The surface this nanobody covers on Cytochrome b-c1 complex subunit 6, from green plants, is mostly helical. It brings together a stretch near the N-terminus and the C-terminal part of the chain, with a little loop at either end, and it mixes hydrophobic side chains with charged ones.

The target sequence is: MSDEEVVDPKATLEVSCKPKCVRQLKEYQACTKRVEGDESGHKHCTGQYFDYWHCIDKCVAAKLFDHLK

The starting nanobody is: QVQLVESGGGLVQPGGSLRLSCVASGFSFEDYNLRAMGWFRQAPGKEREGLSLILLFGRGATSYSDSVKGRFTISRDNAKNTVYLQMNSLKPEDTAVYYCVAAFLTRSGIYDYWGQGTQVTVSS

Predicted complex (target, then binder):
């Protein structure tokens, strides 16, 4: 898993953006802990998942914009 | 080998619309190394300005600069190897040469290809 991320340039850009998206990651992680404790089976973290990846994608786009100048 | 050819530029009145096309050849939009395609512009005497990007690998996210957000829309047609820029509510300050760009990401870094540009003039 981590060895593939070192080799994959796309993963490298996303990894460099993780520090900018810590809040969204923590909200997702908190949600997954609530789902793990939920015996009803009705809870999910779809919104928090998309919020996190939206943050990552915005950061990657900004880095690409800056590089292409 | 790699070529990007823009079209659709021209003269338009303020408030008008234009649709730019960028036909790519020499690579596929499914190329693993292709990271993004997008549009930049340069007005006389000004620095080149980034307008919009599609992140082609994975989720297909789009990004816009504040100057065009809400007025311009980037899209793609993978079957035609074409990226579009729909420009609405055009203003005189949108007058510029518009360039299509493709960004590839490899282990040695990002490298990019640019089209020749197409002139857009917004004037009464």
């Amino acid at each position: 898993m981590s060895d593939e991320e070192v080799v994959d340039p796309k993963a490298t850009l996303e990894v460099s953006c993780k520090p900018k998206c810590v809040r969204q990651l923590k909200e997702y992680q908190a949600c997954t802990k609530r789902v793990e404790g939920d015996e009803s089976g009705h809870k999910h973290c779809t919104g928090q998942y998309f919020d996190y990846w939206h943050c990552i994608d915005k950061c990657v786009a900004a880095k690409l914009f800056d590089h292409l100048k | 080998q790699v070529q990007l050819v823009e079209s659709g530029g021209g003269l338009v009145q303020p408030g008008g619309s234009l649709r730019l096309s960028c036909v790519a050849s020499g690579f596929s939009f499914e190329d693993y190394n292709l990271r993004a395609m997008g549009w930049f512009r340069q007005a006389p005497g000004k620095e080149r300005e980034g307008l919009s990007l599609i992140l082609l690998f994975g989720r297909g996210a789009t990004s816009y600069s504040d100057s065009v957000k809400g007025r311009f829309t980037i899209s793609r047609d993978n079957a035609k190897n074409t990226v579009y820029l729909q420009m609405n509510s055009l203003k005189p300050e949108d007058t510029a040469v518009y360039y299509c760009v493709a960004a590839f990401l490899t282990r040695s870094g990002i490298y990019d290809y640019w089209g020749q540009g197409t002139q857009v003039t917004v004037s009464s």

Residues are numbered sequentially along each chain, without an antibody scheme. All structures and outcomes here come from a predictive model, so real binding may differ.

The starting nanobody is the first working design, and the model cannot place it reliably on the target. Trial 1 makes the replacement R107S in CDR3, where Arg107 therefore has no assignable partner. Predicted binding is essentially unchanged. The pose is just as uncertain with serine, and the arginine stays.

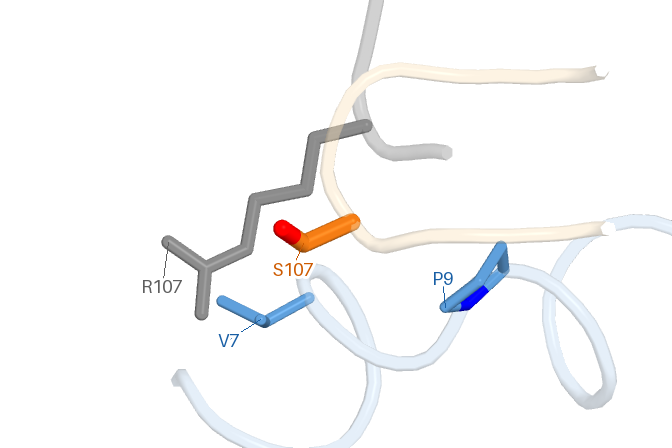
R107S beside target Val7 and Pro9, with the old side chain in gray, the new one in orange and target residues in blue. The close-ups each come from a single predicted structure, whose polar contacts are dashed; some don't hold up in repeat predictions, and the text doesn't count them.

Trial 2 combines R59S in CDR2 with D112E in CDR3, neither position having defined contacts. The pair underperforms in silico and is set aside. One replacement removes a positive charge and the other lengthens an acid, but the complex remains unresolved and their effects cannot be separated.

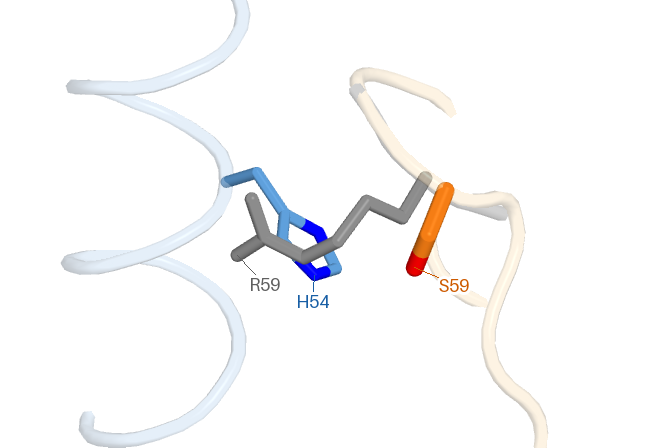
R59S near target His54, with the old binder laid onto the new pose.

In trial 3, Y32P replaces a CDR1 tyrosine whose partners are likewise unknown. This leaves predicted binding about where it was. Proline restricts the backbone, yet no dependable pose emerges, and the working design keeps Tyr32.

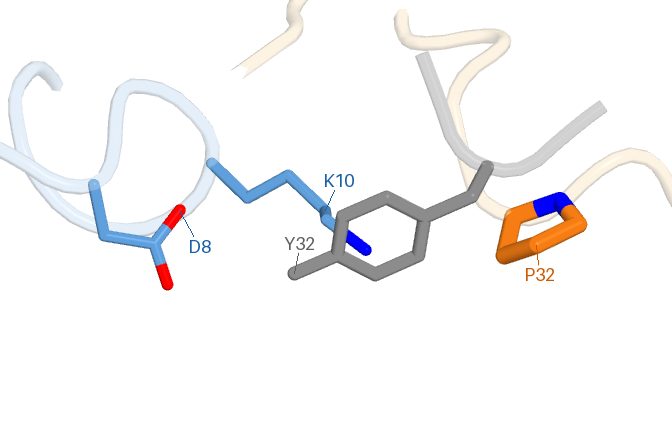
Y32P with target Asp8 and Lys10.

Trial 4 changes the still unplaced binder Arg59 by itself, with R59N. Predicted binding is reduced, so the arginine is retained. Its length or charge may be useful, although there is no trustworthy interface against which to check that.

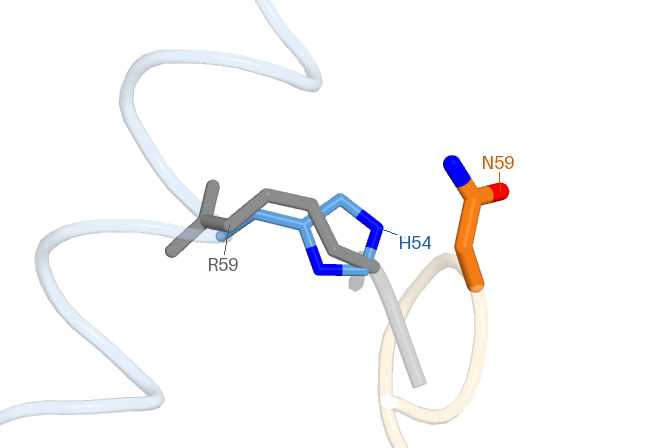
R59N near target His54, with the old binder superposed on the new pose.

Trial 5 pairs R59L with A61R, moving a positive charge along CDR2 between positions with no established contacts. The variant underperforms the working design in silico and is dropped. Its placement is also uncertain, so the structure offers no explanation.

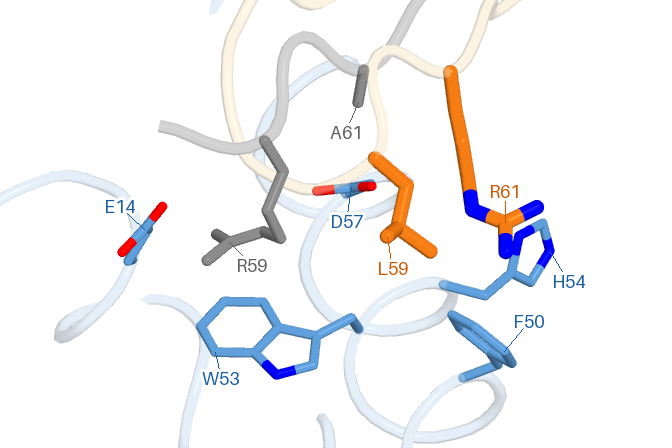
R59L and A61R with target Glu14, Phe50, Trp53, His54 and Asp57.

Trial 6, L34G, removes the side chain of a CDR1 leucine that has no assignable partner. Predicted binding is improved, and this becomes the working design. The nanobody now takes a definite pose, with its Gly34 just grazing target Lys10. So slight a contact is unlikely to account for the gain. More plausibly, glycine removes obstructing bulk or lets the loop adopt a shape that leucine disfavors.

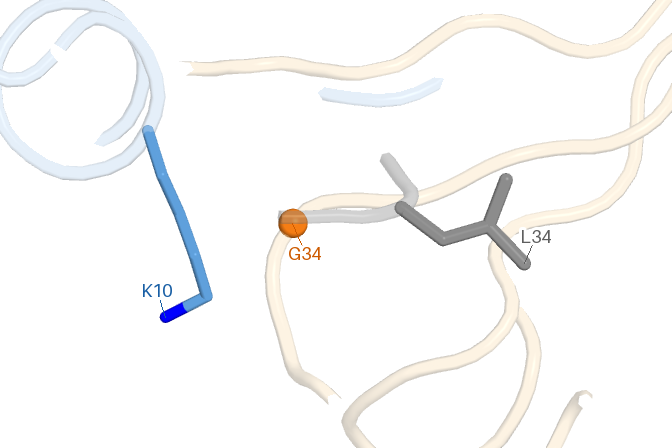
L34G beside target Lys10, with the old binder laid onto the new pose.

Trial 7 makes R107I, at a binder arginine that can now be seen brushing target Val6, Val7 and Pro9. There is no appreciable change in predicted binding, and Arg107 stays. Isoleucine makes similarly light contact with target Val7, Asp8 and Pro9, which suggests a peripheral position with little preference between charged and hydrophobic side chains.

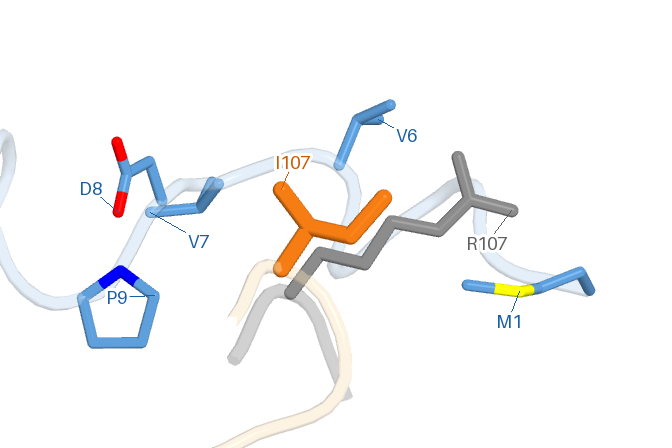
R107I with target Met1, Val6, Val7, Asp8 and Pro9.

Binder Thr62, in CDR2, makes a backbone hydrogen bond with target Lys58, and trial 8 changes it with T62Y. Predicted binding is reduced, and the threonine is kept. Tyrosine only skims target Lys58 and Ala61, and the hydrogen bond is gone. Binder Ser63 also loses its contact with target Phe65, as does binder Leu105 with target Pro9, so the large ring may be shifting the whole nanobody.

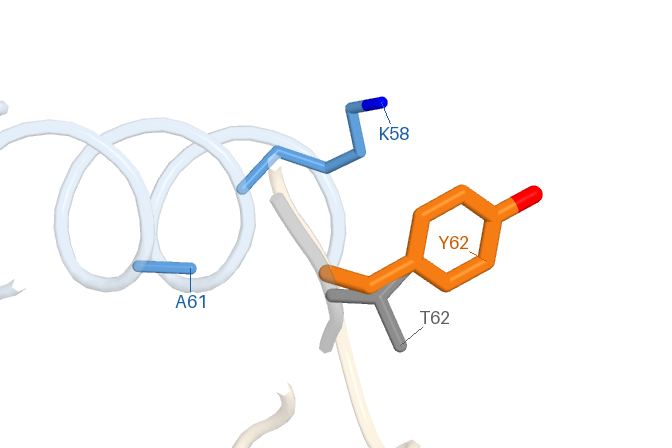
T62Y with target Lys58 and Ala61.

Trial 9 is I110S in CDR3, where Ile110 sits against target Pro9, Leu64 and His67. The variant underperforms by a wide margin in silico and is discarded. With serine, the model no longer finds a reliable pose. Isoleucine bridges the N-terminal and C-terminal parts of the site, and a small polar side chain probably cannot fill that largely nonpolar space.

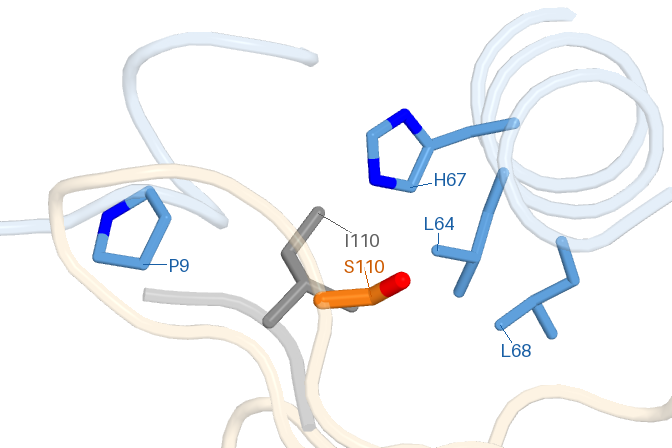
I110S with target Pro9, Leu64, His67 and Leu68.

Trial 10, D112K, reverses the charge of a CDR3 aspartate that scarcely reaches target Leu68. It outperforms the working design in silico and is carried forward along with L34G. Lys112 now rests against that leucine, presumably through its methylene chain. Its positive charge may also suit the nearby C-terminus of the target better than an acid does.

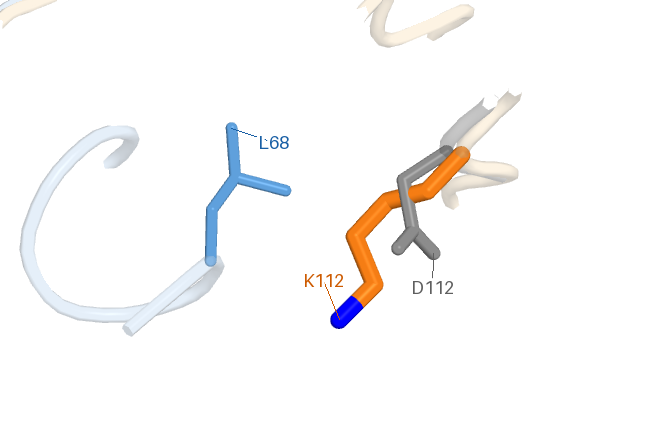
D112K beside target Leu68.

In trial 11, L105I swaps in an isomer at a CDR3 leucine lying against target Pro9, Lys10 and Leu64. Predicted binding is reduced, so Leu105 remains. Isoleucine keeps the same partners, and binder Leu53 even gains contact with target Leu68, so the contacts do not explain the loss. Branching next to the backbone may simply fit less well.

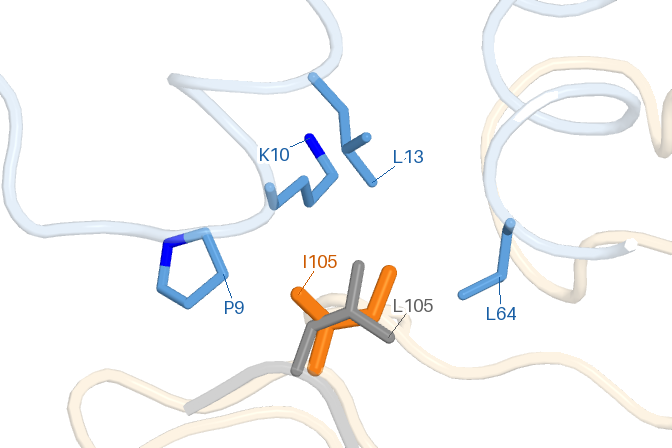
L105I with target Pro9, Lys10, Leu13 and Leu64.

Trial 12 combines G109N and I110L in CDR3. Binder Gly109 lightly touches target Pro9, while Ile110 spans target Pro9, Leu64 and His67. Predicted binding is sharply reduced, and neither replacement is kept. Asn109 has no persistent partner and Leu110 holds only target His67, although binder Leu53 again picks up target Leu68. The lost bridge is a likely cause, but giving up glycine's flexibility could matter too.

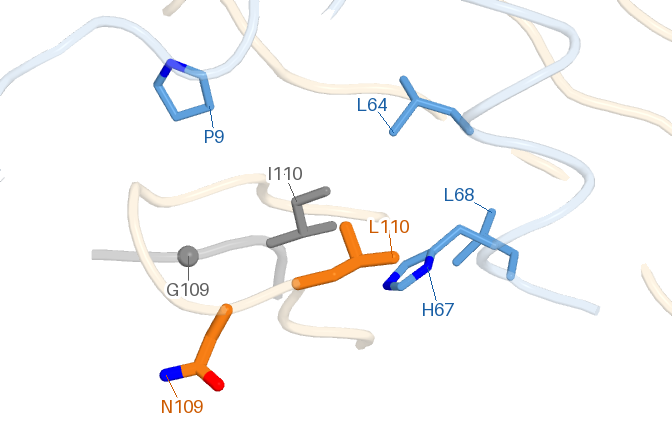
I110L and G109N with target Pro9, Leu64, His67 and Leu68.

Trial 13 joins A61V to R107I. Binder Ala61 lies against target Asp57 and Lys58, and binder Arg107 skims target Val6, Val7 and Pro9. The combination underperforms in silico and is not adopted. Val61 keeps the alanine's partners, and Ile107 grazes target Val7 and Pro9. Target Phe65 trades binder Ser63 for binder Phe40, and binder Lys112 gains a hydrogen bond to the backbone of target Leu68. Since R107I alone is neutral in an earlier working design, suspicion falls on the valine, which may crowd the helix.

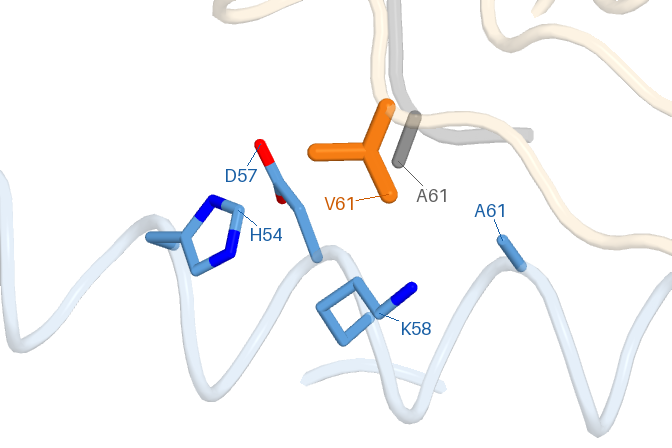
A61V with target His54, Asp57, Lys58 and Ala61.

Trial 14 is R59M, at a binder arginine that now leans on target Phe50. Predicted binding is effectively unchanged, and the working design keeps Arg59. Methionine lies against target His54 instead and makes a backbone hydrogen bond with target Asp57. Given the result with asparagine, reach may matter more than charge here, though the two trials start from different designs.

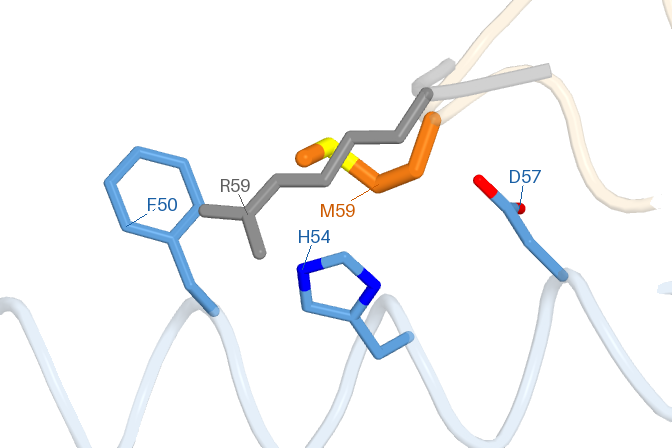
R59M with target Phe50, His54 and Asp57.

Trial 15 makes L53Y and L55Y in CDR2. Binder Leu53 covers target Ala61, Leu64 and Phe65, and binder Leu55 meets target Asp57 and Ala61. The variant underperforms heavily in silico, and both leucines stay. No reliable pose survives. The helix face probably lacks room for a larger, hydroxyl-bearing ring at one or both positions.

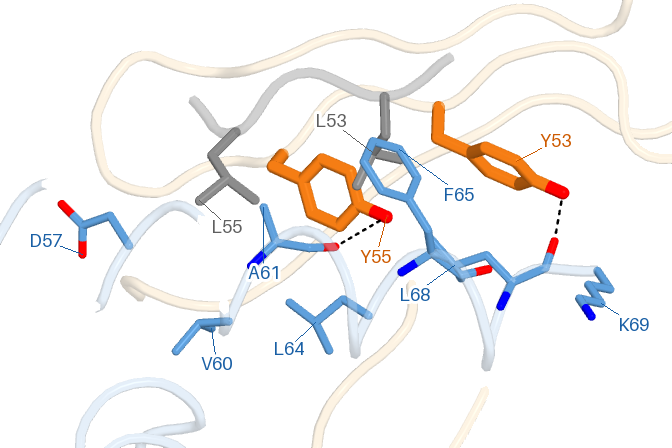
L55Y and L53Y with target Asp57, Val60, Ala61, Leu64, Phe65, Leu68 and Lys69.

Trial 16 applies A61Y and R107L, replacing the alanine against target Asp57 and Lys58 and the arginine near target Val6, Val7 and Pro9. Predicted binding is greatly reduced, and the pair is rejected. Tyr61 does extend to target His54 and Ala61, and Leu107 settles onto the residues that arginine only brushes. Binder Phe40 also gains target Phe65, and binder Phe57 gains target Val60. However, binder Ser63, Ser65 and Ile110 lose target Ala61, Phe65 and Pro9, respectively. The added bulk may tilt the nanobody away from more valuable contacts, though neither replacement is tested alone.

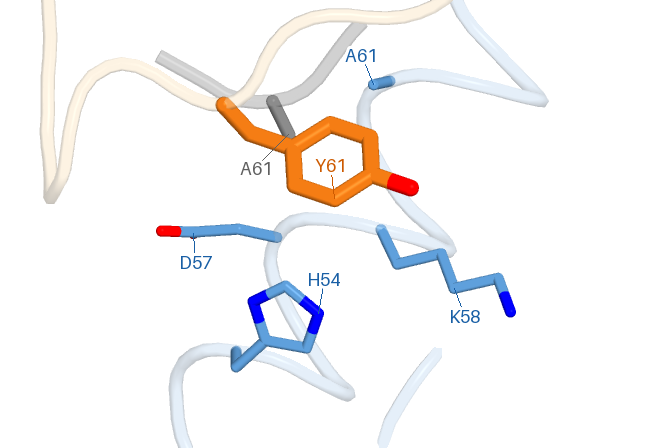
A61Y with target His54, Asp57, Lys58 and Ala61.

Trial 17 combines N33D in CDR1 with F57W in CDR2. Binder Asn33 has no consistent target contact, and binder Phe57 rests on target Lys10. Predicted binding is improved, and both replacements enter the working design. Trp57 keeps target Lys10, adds target Val60 and hydrogen-bonds to target Asp57, presumably through the indole NH that phenylalanine lacks. Target Leu68 also gains packing from binder Leu53 and a hydrogen bond to its backbone from binder Lys112. Asp33 still has no steady partner, but an indirect effect is possible, so the gain belongs to the pair.

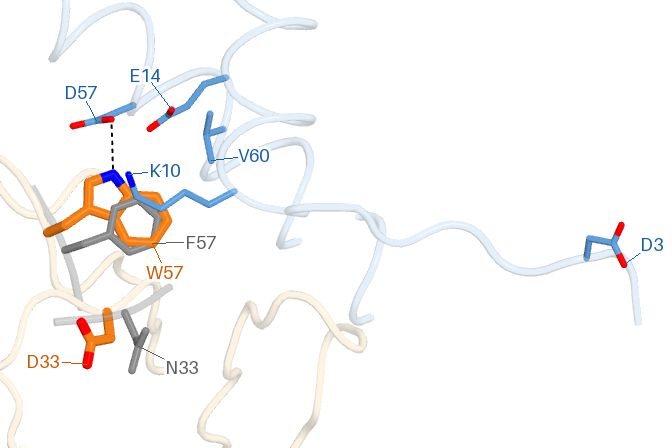
F57W and N33D with target Asp3, Lys10, Glu14, Asp57 and Val60.

The best design overall carries N33D, L34G, F57W and D112K. It far outperforms the starting nanobody in silico, and its interface is modelled with confidence.

Its sequence is: QVQLVESGGGLVQPGGSLRLSCVASGFSFEDYDGRAMGWFRQAPGKEREGLSLILLWGRGATSYSDSVKGRFTISRDNAKNTVYLQMNSLKPEDTAVYYCVAAFLTRSGIYKYWGQGTQVTVSS

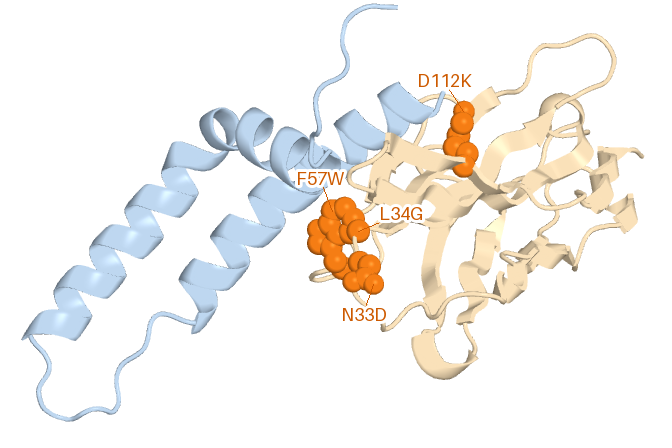
The whole final complex, with the target in pale blue, the binder in pale orange and side chains that differ from the start as orange spheres.

On this target, the predictions favor closely fitted aliphatic side chains at the center of the interface. Binder Leu105 and Ile110 both bridge target Pro9 and Leu64, while binder Leu53 and Leu55 follow the helix from target Asp57 to Leu68. Around them, the preferred side chains both pack and hydrogen-bond: binder Trp57 among target Lys10, Asp57 and Val60, and binder Lys112 at target Leu68. Binder Phe40, Ser63, Ser65 and Ala103 complete the cover of the C-terminal end. Elsewhere in the binder, the model prefers glycine at 34, alanine at 61, threonine at 62 and perhaps a long side chain at 59, while position 107 is tolerant.

The predictions argue against a small polar residue at binder position 110, and against assuming that leucine and isoleucine are interchangeable in CDR3. They also disfavor every variant with added bulk at binder positions 53, 55, 61 or 62, even one that touches more of the target.